# Tuning a nanobody against the RNA polymerase alpha subunit

The surface covered by this nanobody was a patch of short helices and connecting loops on the DNA-directed RNA polymerase subunit alpha from Pirellulales, possibly a single domain of that protein. The structures and outcomes described here were all computed, and none was tested in the laboratory.

Target sequence: MSRIPLNQVELANQGMKDRLEMSTAEIGLAVRTTNCLEERGIFTVNDLLHCTREDLLSISNFGEKTLEEVYKSLEKIGFCRPVRPGRPR

Starting nanobody: EVQLVESGGGLVQAGGSLRLSCAASGSISSIYRMGWYRQAPGKQRVVVASISTEGFPYYSNSVKGRFTISRDNAKNTVYLQMNSLKPEDTAVYYCWLLEPGLRQYWGQGTQVTVSS

A model of the two together, with the target as the first chain:
């Protein structure tokens, strides 16, 4: 008789909340990257997930290399922003 | 356009408490976060605490465990309960609001002074 552990959904939800609350500094971003983000009011992982690629690239001194740094750091903690190759728009 | 009205600053002894509040008004379409920054003389403005619409708080390490941020979404108001105040907490405290598209709004600031 197999059982689904009672608290696996709760543990996943708790782990998600903990990760969403992590600061941009806590996920390993460079100080310059964190400063750029904080100047625009982006402090946590949750804030980053609300930003579009366009939002982030609009930040001064924040280009493709810095964006790649952000995406890699998010991936390390389990947040992938899937890039879906599709039709040209 | 959004306006932020702060209240609750003042002079307090070390170890004391203050409660700041900030009400947002105007044409508010949506809110990502509200919170508080502070600026001491000769220093850059830094985040103190913020809270997302979903209720995810952020605290700087210097205030964690002593300050509590909370919100009343019905009133578009954020509160900062500041306990165990220290002289290094002395600063101008600015209310702050972030909307989509990274649009920020700032209050005029309220002075908090902690005497030893």
């Amino acid at each position: 008789m197999s059982r689904i552990p009672l608290n696996q959904v709760e543990l996943a939800n708790q782990g998600m909340k903990d990760r969403l609350e992590m600061s941009t500094a806590e996920i390993g971003l460079a100080v310059r990257t964190t400063n750029c983000l904080e100047e625009r009011g982006i402090f946590t992982v949750n804030d980053l997930l609300h930003c579009t690629r366009e939002d982030l690239l609009s930040i001064s001194n924040f280009g493709e290399k810095t964006l790649e740094e952000v995406y890699k750091s998010l991936e390390k903690i389990g947040f992938c922003r899937p890039v879906r190759p599709g039709r040209p728009r | 356009e959004v306006q932020l009205v702060e209240s609750g600053g003042g002079l307090v002894q070390a170890g004391g408490s203050l409660r700041l509040s900030c009400a947002a008004s105007g044409s508010i379409s949506s809110i990502y976060r509200m919170g508080w920054y502070r600026q001491a003389p000769g220093k850059q403005r830094v985040v103190v605490a913020s809270i997302s619409t979903e209720g995810f708080p952020y605290y700087s390490n210097s205030v964690k465990g002593r300050f509590t941020i909370s919100r009343d979404n019905a009133k578009n108001t954020v509160y900062l309960q500041m306990n165990s105040l220290k002289p290094e907490d002395t600063a101008v405290y600015y209310c702050w609001l972030l909307e989509p598209g990274l649009r920020q709004y700032w209050g005029q600031g309220t002075q908090v002074t902690v005497s030893s």

Residues are numbered sequentially along each chain, not by an antibody scheme.

At the centre of the patch lay the target's loop residues G41, I42 and F43, flanked by helices bearing E38, E39 and R40 on one side and D47 and H50 on the other. In the binder, CDR1 faced the target's D47 and H50, CDR2 reached its L20 and E21, and CDR3 lay over its R40 and G41. Each candidate was made from, and compared with, the parent sequence, meaning the best design up to that point.

## Candidate 1

The Y32->F + R33->E + S50->A + W96->F variant was predicted to bind less tightly than the parent sequence, and it had no reliable pose. In the parent, CDR1's R33 formed a salt bridge with the target's D47, and CDR3's W96 rested on the target's G41 and F43. Glutamate would bring like charges together, and phenylalanine would cover less surface. Either could have hurt, as could removing the hydroxyls of the binder's Y32 and S50.

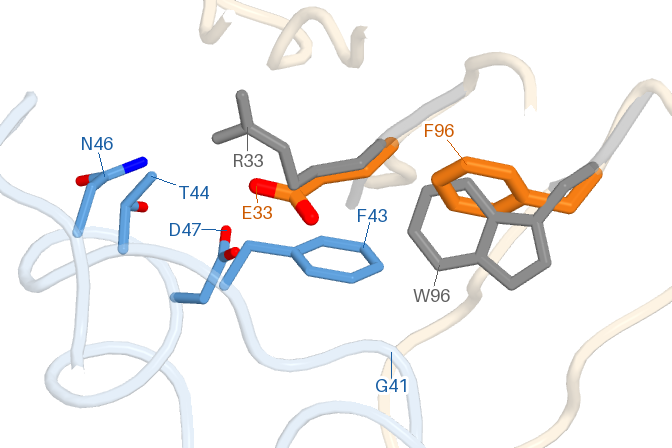
R33->E and W96->F laid onto the parent's pose near target G41, F43 and D47, with old side chains gray, new ones orange and target residues blue. Throughout, dashed lines are the polar contacts of just the one model drawn; the text goes by what most predictions agree on, which may be fewer bonds.

## Candidate 2

In the E54->L + L98->Y variant, the binder's modelled hold on the target was weaker, and its placement was uncertain. Leucine could not keep the hydrogen bond from CDR2's E54 to the target's H50. Tyrosine may also have been too bulky where CDR3's L98 had met the target's G41.

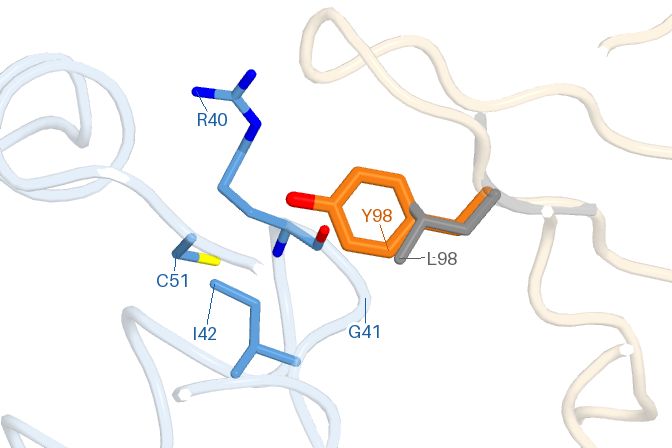
L98->Y laid onto the parent's pose near target R40, G41 and I42.

## Candidate 3

L98->R greatly strengthened predicted binding. Like leucine, arginine lay against the target's G41, but it also hydrogen-bonded to that residue's backbone and formed a salt bridge with the target's D47. A long, flexible chain with a positive tip seemed well suited to crossing the glycine and reaching the acid. Nearby, the binder's I31 replaced Y32 in packing against the target's H50. This candidate became the parent sequence.

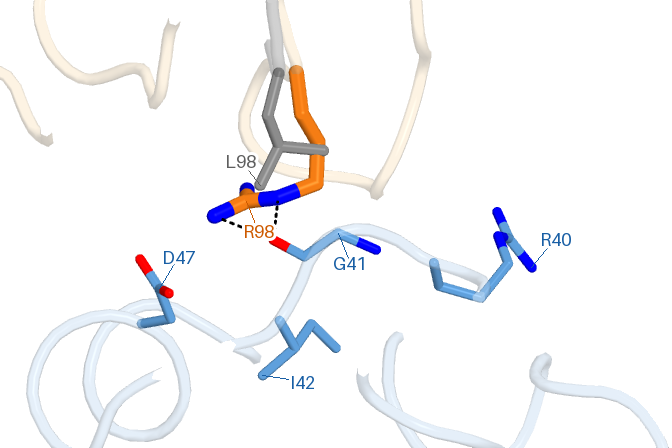
L98->R beside target G41 and D47.

## Candidate 4

The R98->A substitution sharply reduced computed affinity. Alanine made no lasting contact with the target, and the binder's R33 also lost a hydrogen bond it had been making to the target's T44. This single mutation supported the idea that position 98 needed reach and polar chemistry. R98 stayed.

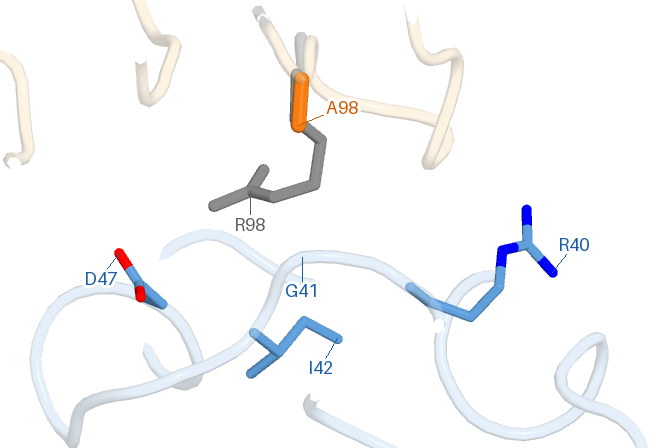
R98->A beside target G41 and D47.

## Candidate 5

Basically, I31->D pushed predicted binding downward. The CDR1 aspartate still leaned on the target's H50 and added a hydrogen bond to it, so the contacts did not explain the decline. One possibility was that the new bond failed to repay the cost of partly removing a charged group from water.

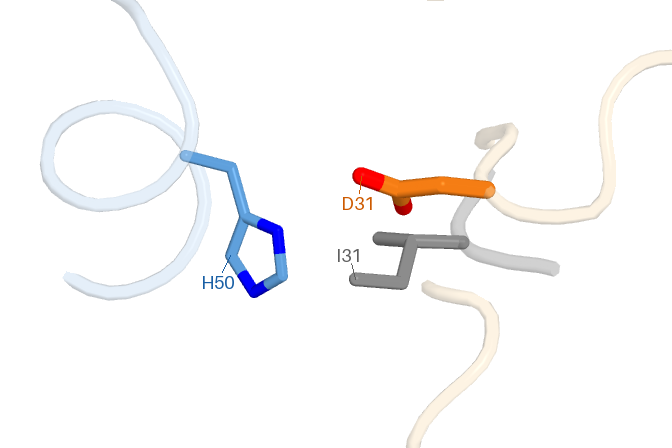
I31->D next to target H50.

## Candidate 6

The F56->Y + P100->R variant was expected to bind less tightly than its parent. The CDR2 tyrosine kept phenylalanine's packing on the target's L20, E21 and N46 but no longer reached K17, while position 100 in CDR3 made no stable contact before or after.

Elsewhere, the binder's R98 lost its salt bridge, and I31 and E54 let go of the target's H50. New contacts from the binder's Y32, Y58 and Q104 apparently did not compensate. Neither mutation could be blamed alone.

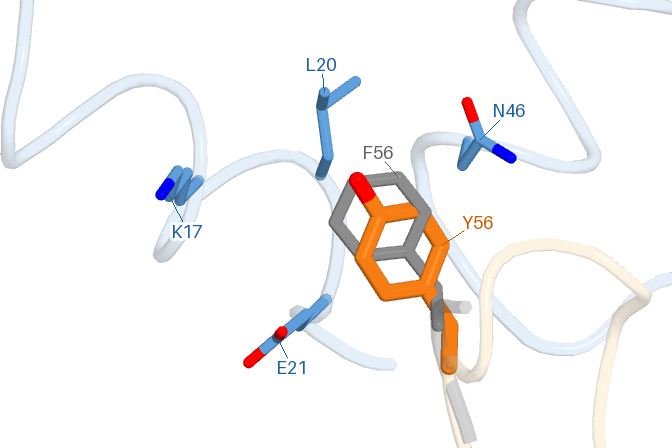
F56->Y among target K17, L20, E21 and N46.

## Candidate 7

With S52->Y + F56->R + W96->Y + L102->Y, the modelled hold was much weaker, and no dependable pose emerged. CDR3's L102 had nestled among the target's R40, I42, D55 and I59, where a rigid ring might not fit. The candidate also enlarged a small CDR2 residue near the target's N46, put a charge near its L20 and shrank the ring over its F43, leaving several possible causes.

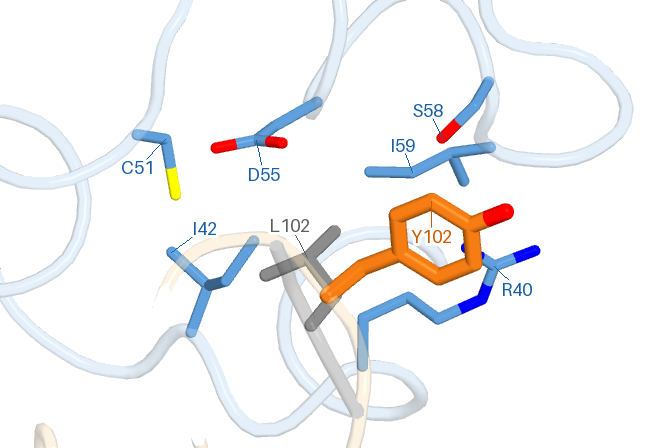
L102->Y near target R40, I42, D55 and I59.

## Candidate 8

R33->Y + R98->Y greatly weakened predicted binding and left the binder without a convincing position. Both arginines had formed salt bridges with the target's D47. Tyrosine can pack and donate a hydrogen bond, but it has no positive charge, so this acid probably lacked a suitable partner.

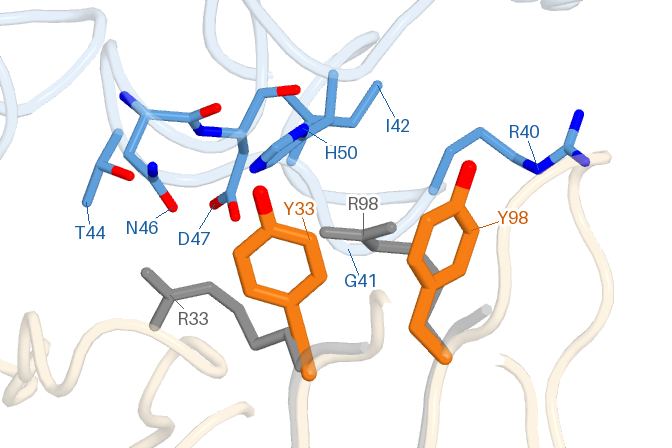
R33->Y and R98->Y laid onto the parent's pose around target G41, T44 and D47.

## Candidate 9

The I31->N + W96->F + G101->E + L102->I substitutions strongly reduced computed affinity, again without a trustworthy pose. The binder's G101 had just brushed the target's D55, which might repel a glutamate. The other mutations altered side chains that packed against the target's H50, F43 and I42. Even leucine to isoleucine changes shape by moving a branch toward the backbone, but its effect was not isolated.

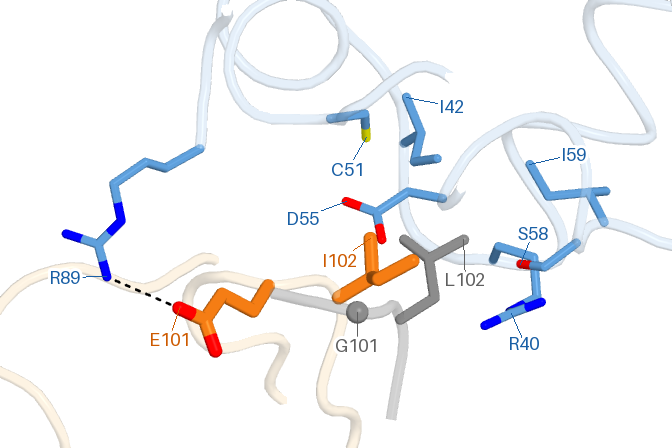
L102->I and G101->E near target R40, I42, D55 and I59.

## Candidate 10

P57->I + P100->R left predicted binding about where it was. CDR2's proline had only grazed the target's E21 and T44, and neither new residue made a lasting contact. The binder's Y32 gained a hydrogen bond to the target's D47, while I31 lost its packing and R98 its salt bridge. That the loss was tolerated suggested the salt bridge was not arginine's whole contribution. The parent was retained.

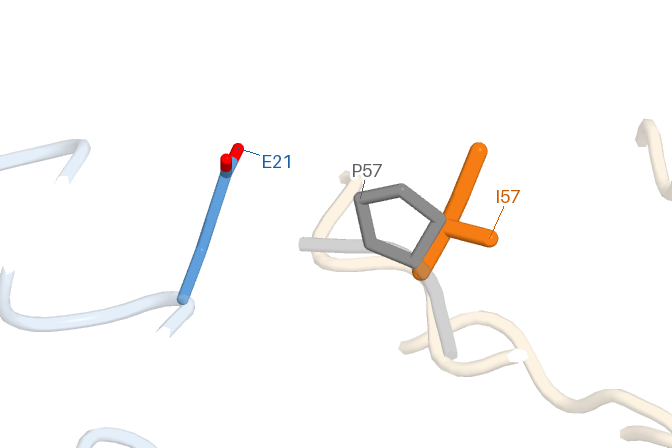
P57->I near target E21.

## Candidate 11

The I31->L + Y32->L + P57->I + Q104->L variant was predicted to bind far less tightly than the parent. The binder's L32 took over from residue 31 against the target's H50, I57 stayed clear of the target, and CDR3's L104 packed on the target's R40. These modest shifts did not account for so large a drop, although leucine did remove a polar group near the target's E39.

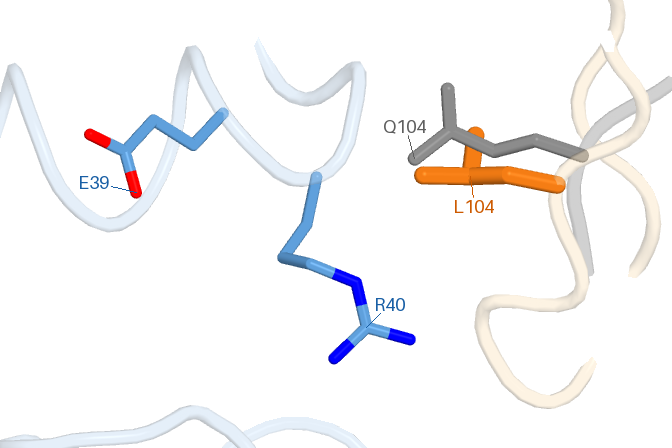
Q104->L beside target E39 and R40.

## Candidate 12

In the I31->L + S52->A + F56->Y + P57->I variant, the modelled hold was stronger. The backbone of the binder's I57 hydrogen-bonded to the target's E21. Proline has no backbone NH to donate, so replacing it plausibly allowed this bond, although the same mutation had not produced it in candidates 10 and 11.

The binder's Y56 lay on the target's L20, E21 and N46, and Q104 settled against the target's R40. L31 and A52 touched the target only lightly. The gain belonged to the combination, and all four mutations entered the parent sequence.

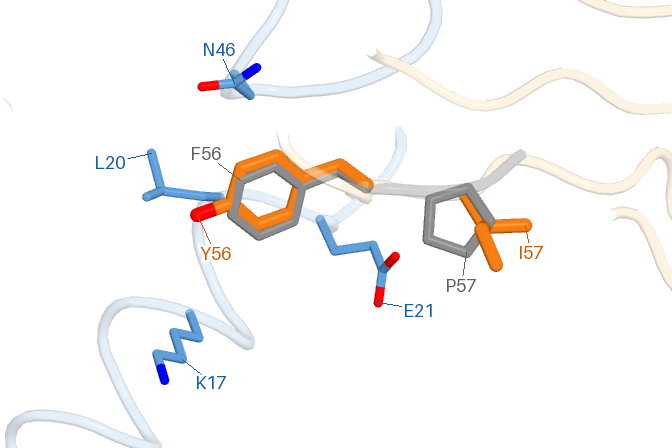
F56->Y and P57->I near target K17, L20, E21 and N46.

## Candidate 13

Y32->N + P100->R strengthened predicted binding. Neither position held a steady contact before or after, so any benefit was probably indirect, perhaps through loop shape or overall charge. The binder's Y56 now reached the target's K17, while framework Y37 lost its contacts with the target's E38 and F43. P100->R had appeared in earlier candidates that brought no gain, so it could not simply be given the credit. Both mutations were carried forward.

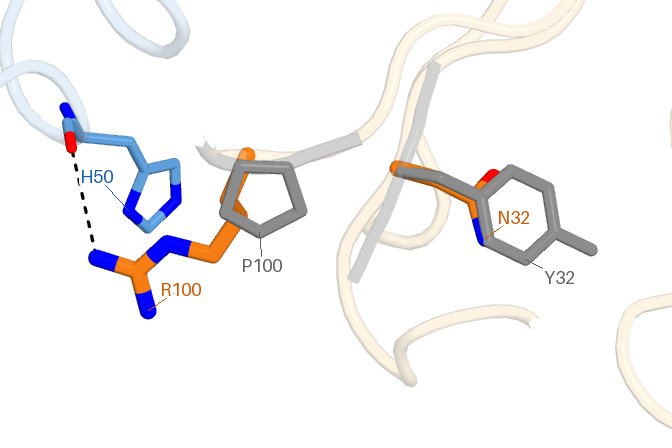
P100->R and Y32->N, shown with target H50.

## Candidate 14

The S50->I substitution severely reduced computed affinity, and the pose became unreliable. CDR2's small serine had sat against the target's F43, which was also contacted by the binder's R33, V47, Y58 and W96. A larger, branched side chain probably overcrowded this site, despite being a good chemical match for an aromatic ring.

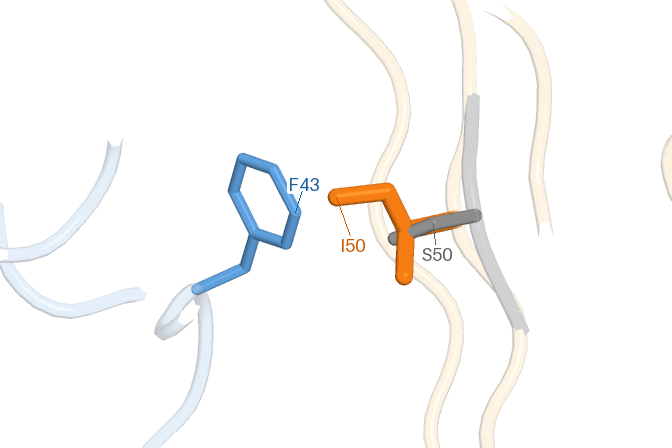
S50->I laid onto the parent's pose beside target F43.

## Candidate 15

L31->T + R33->A drove predicted binding far downward, and the binder shifted on the target. T31 packed against the target's H50, but A33 only skimmed D47. Gone were arginine's salt bridge, its hydrogen bond to the target's T44 and its packing on F43. That loss was the likelier cause, though the two mutations were not tried separately.

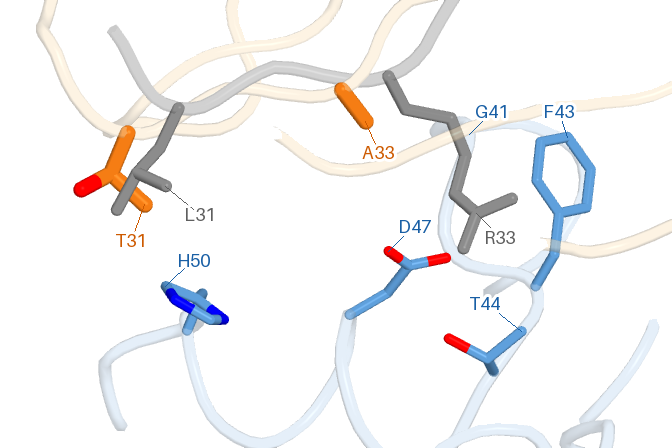
R33->A and L31->T near target F43, T44, D47 and H50.

## Candidate 16

The Q104->T variant was expected to bind much less tightly than its parent. Glutamine had hydrogen-bonded to the backbone of the target's E39 and lain along R40, whereas threonine kept neither contact. The binder's Y37 regained its bond to the target's E38 backbone, to little apparent benefit. Together with the leucine in candidate 11, this suggested that the position needed both length and a polar tip.

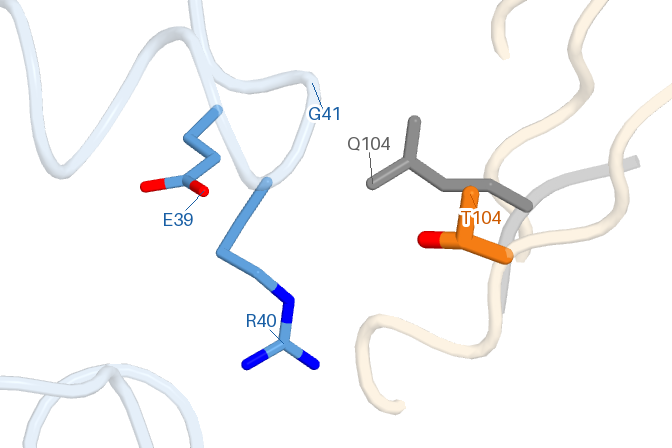
Q104->T beside target E39 and R40.

## Candidate 17

With R33->E + S50->D + W96->L + R100->K, the modelled hold was far weaker, and no credible pose was found. The binder's position 33 again set an acid against the target's D47. Aspartate brought a charge next to the target's F43, while leucine stripped away much of that ring's cover. R100->K kept the charge at a position with no lasting contact and seemed the least likely culprit.

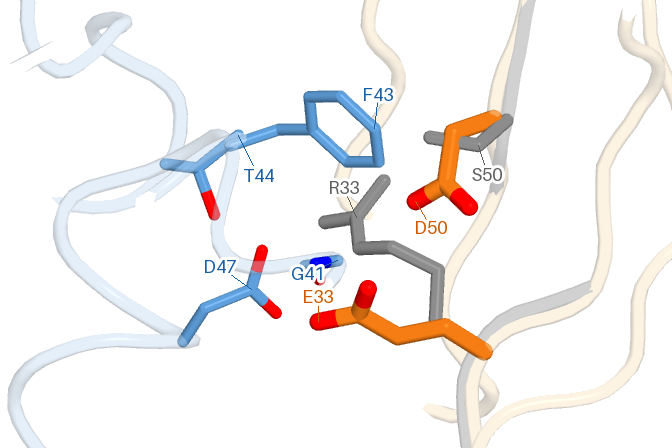
R33->E and S50->D laid onto the parent's pose near target F43, T44 and D47.

## The best design

Candidate 13 was the best overall, with a confidently modelled interface and much stronger predicted binding than the starting nanobody. It carried I31->L + Y32->N + S52->A + F56->Y + P57->I + L98->R + P100->R.

Final nanobody: EVQLVESGGGLVQAGGSLRLSCAASGSISSLNRMGWYRQAPGKQRVVVASIATEGYIYYSNSVKGRFTISRDNAKNTVYLQMNSLKPEDTAVYYCWLRERGLRQYWGQGTQVTVSS

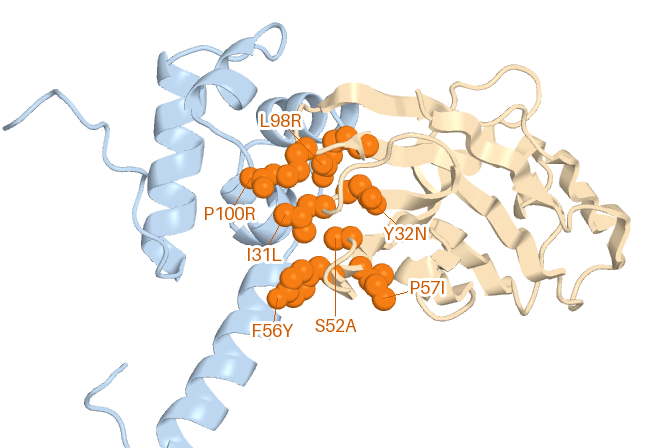
The whole final complex, with the target pale blue, the binder pale orange and side chains that differ from the start as orange spheres.

## What this target wants from a binder

The predictions favored long, positive side chains at binder positions 33 and 98, both reaching the target's D47 while packing and hydrogen-bonding along its G41 to T44 loop. Arginine at 98 was the clearest gain from a single mutation. Around the target's F43, they favored the binder's aromatic W96 and Y58 and framework V47, with a small serine at 50.

At the edges, the preferred design used glutamine at 104 for the target's E39 backbone and R40, leucine at 102 against its I42, and glutamate at 54 for its N46 and H50. An aromatic ring at 56 covered the target's L20, and a free backbone NH at 57 could meet its E21. Apart from Q104, these edge residues were changed only in combinations, so their individual roles were less certain.

The predictions argued against extra bulk at binder position 50, short side chains at 98 or 104, aspartate at 31 and, less directly, any replacement of R33. An added contact did not by itself signal a better design.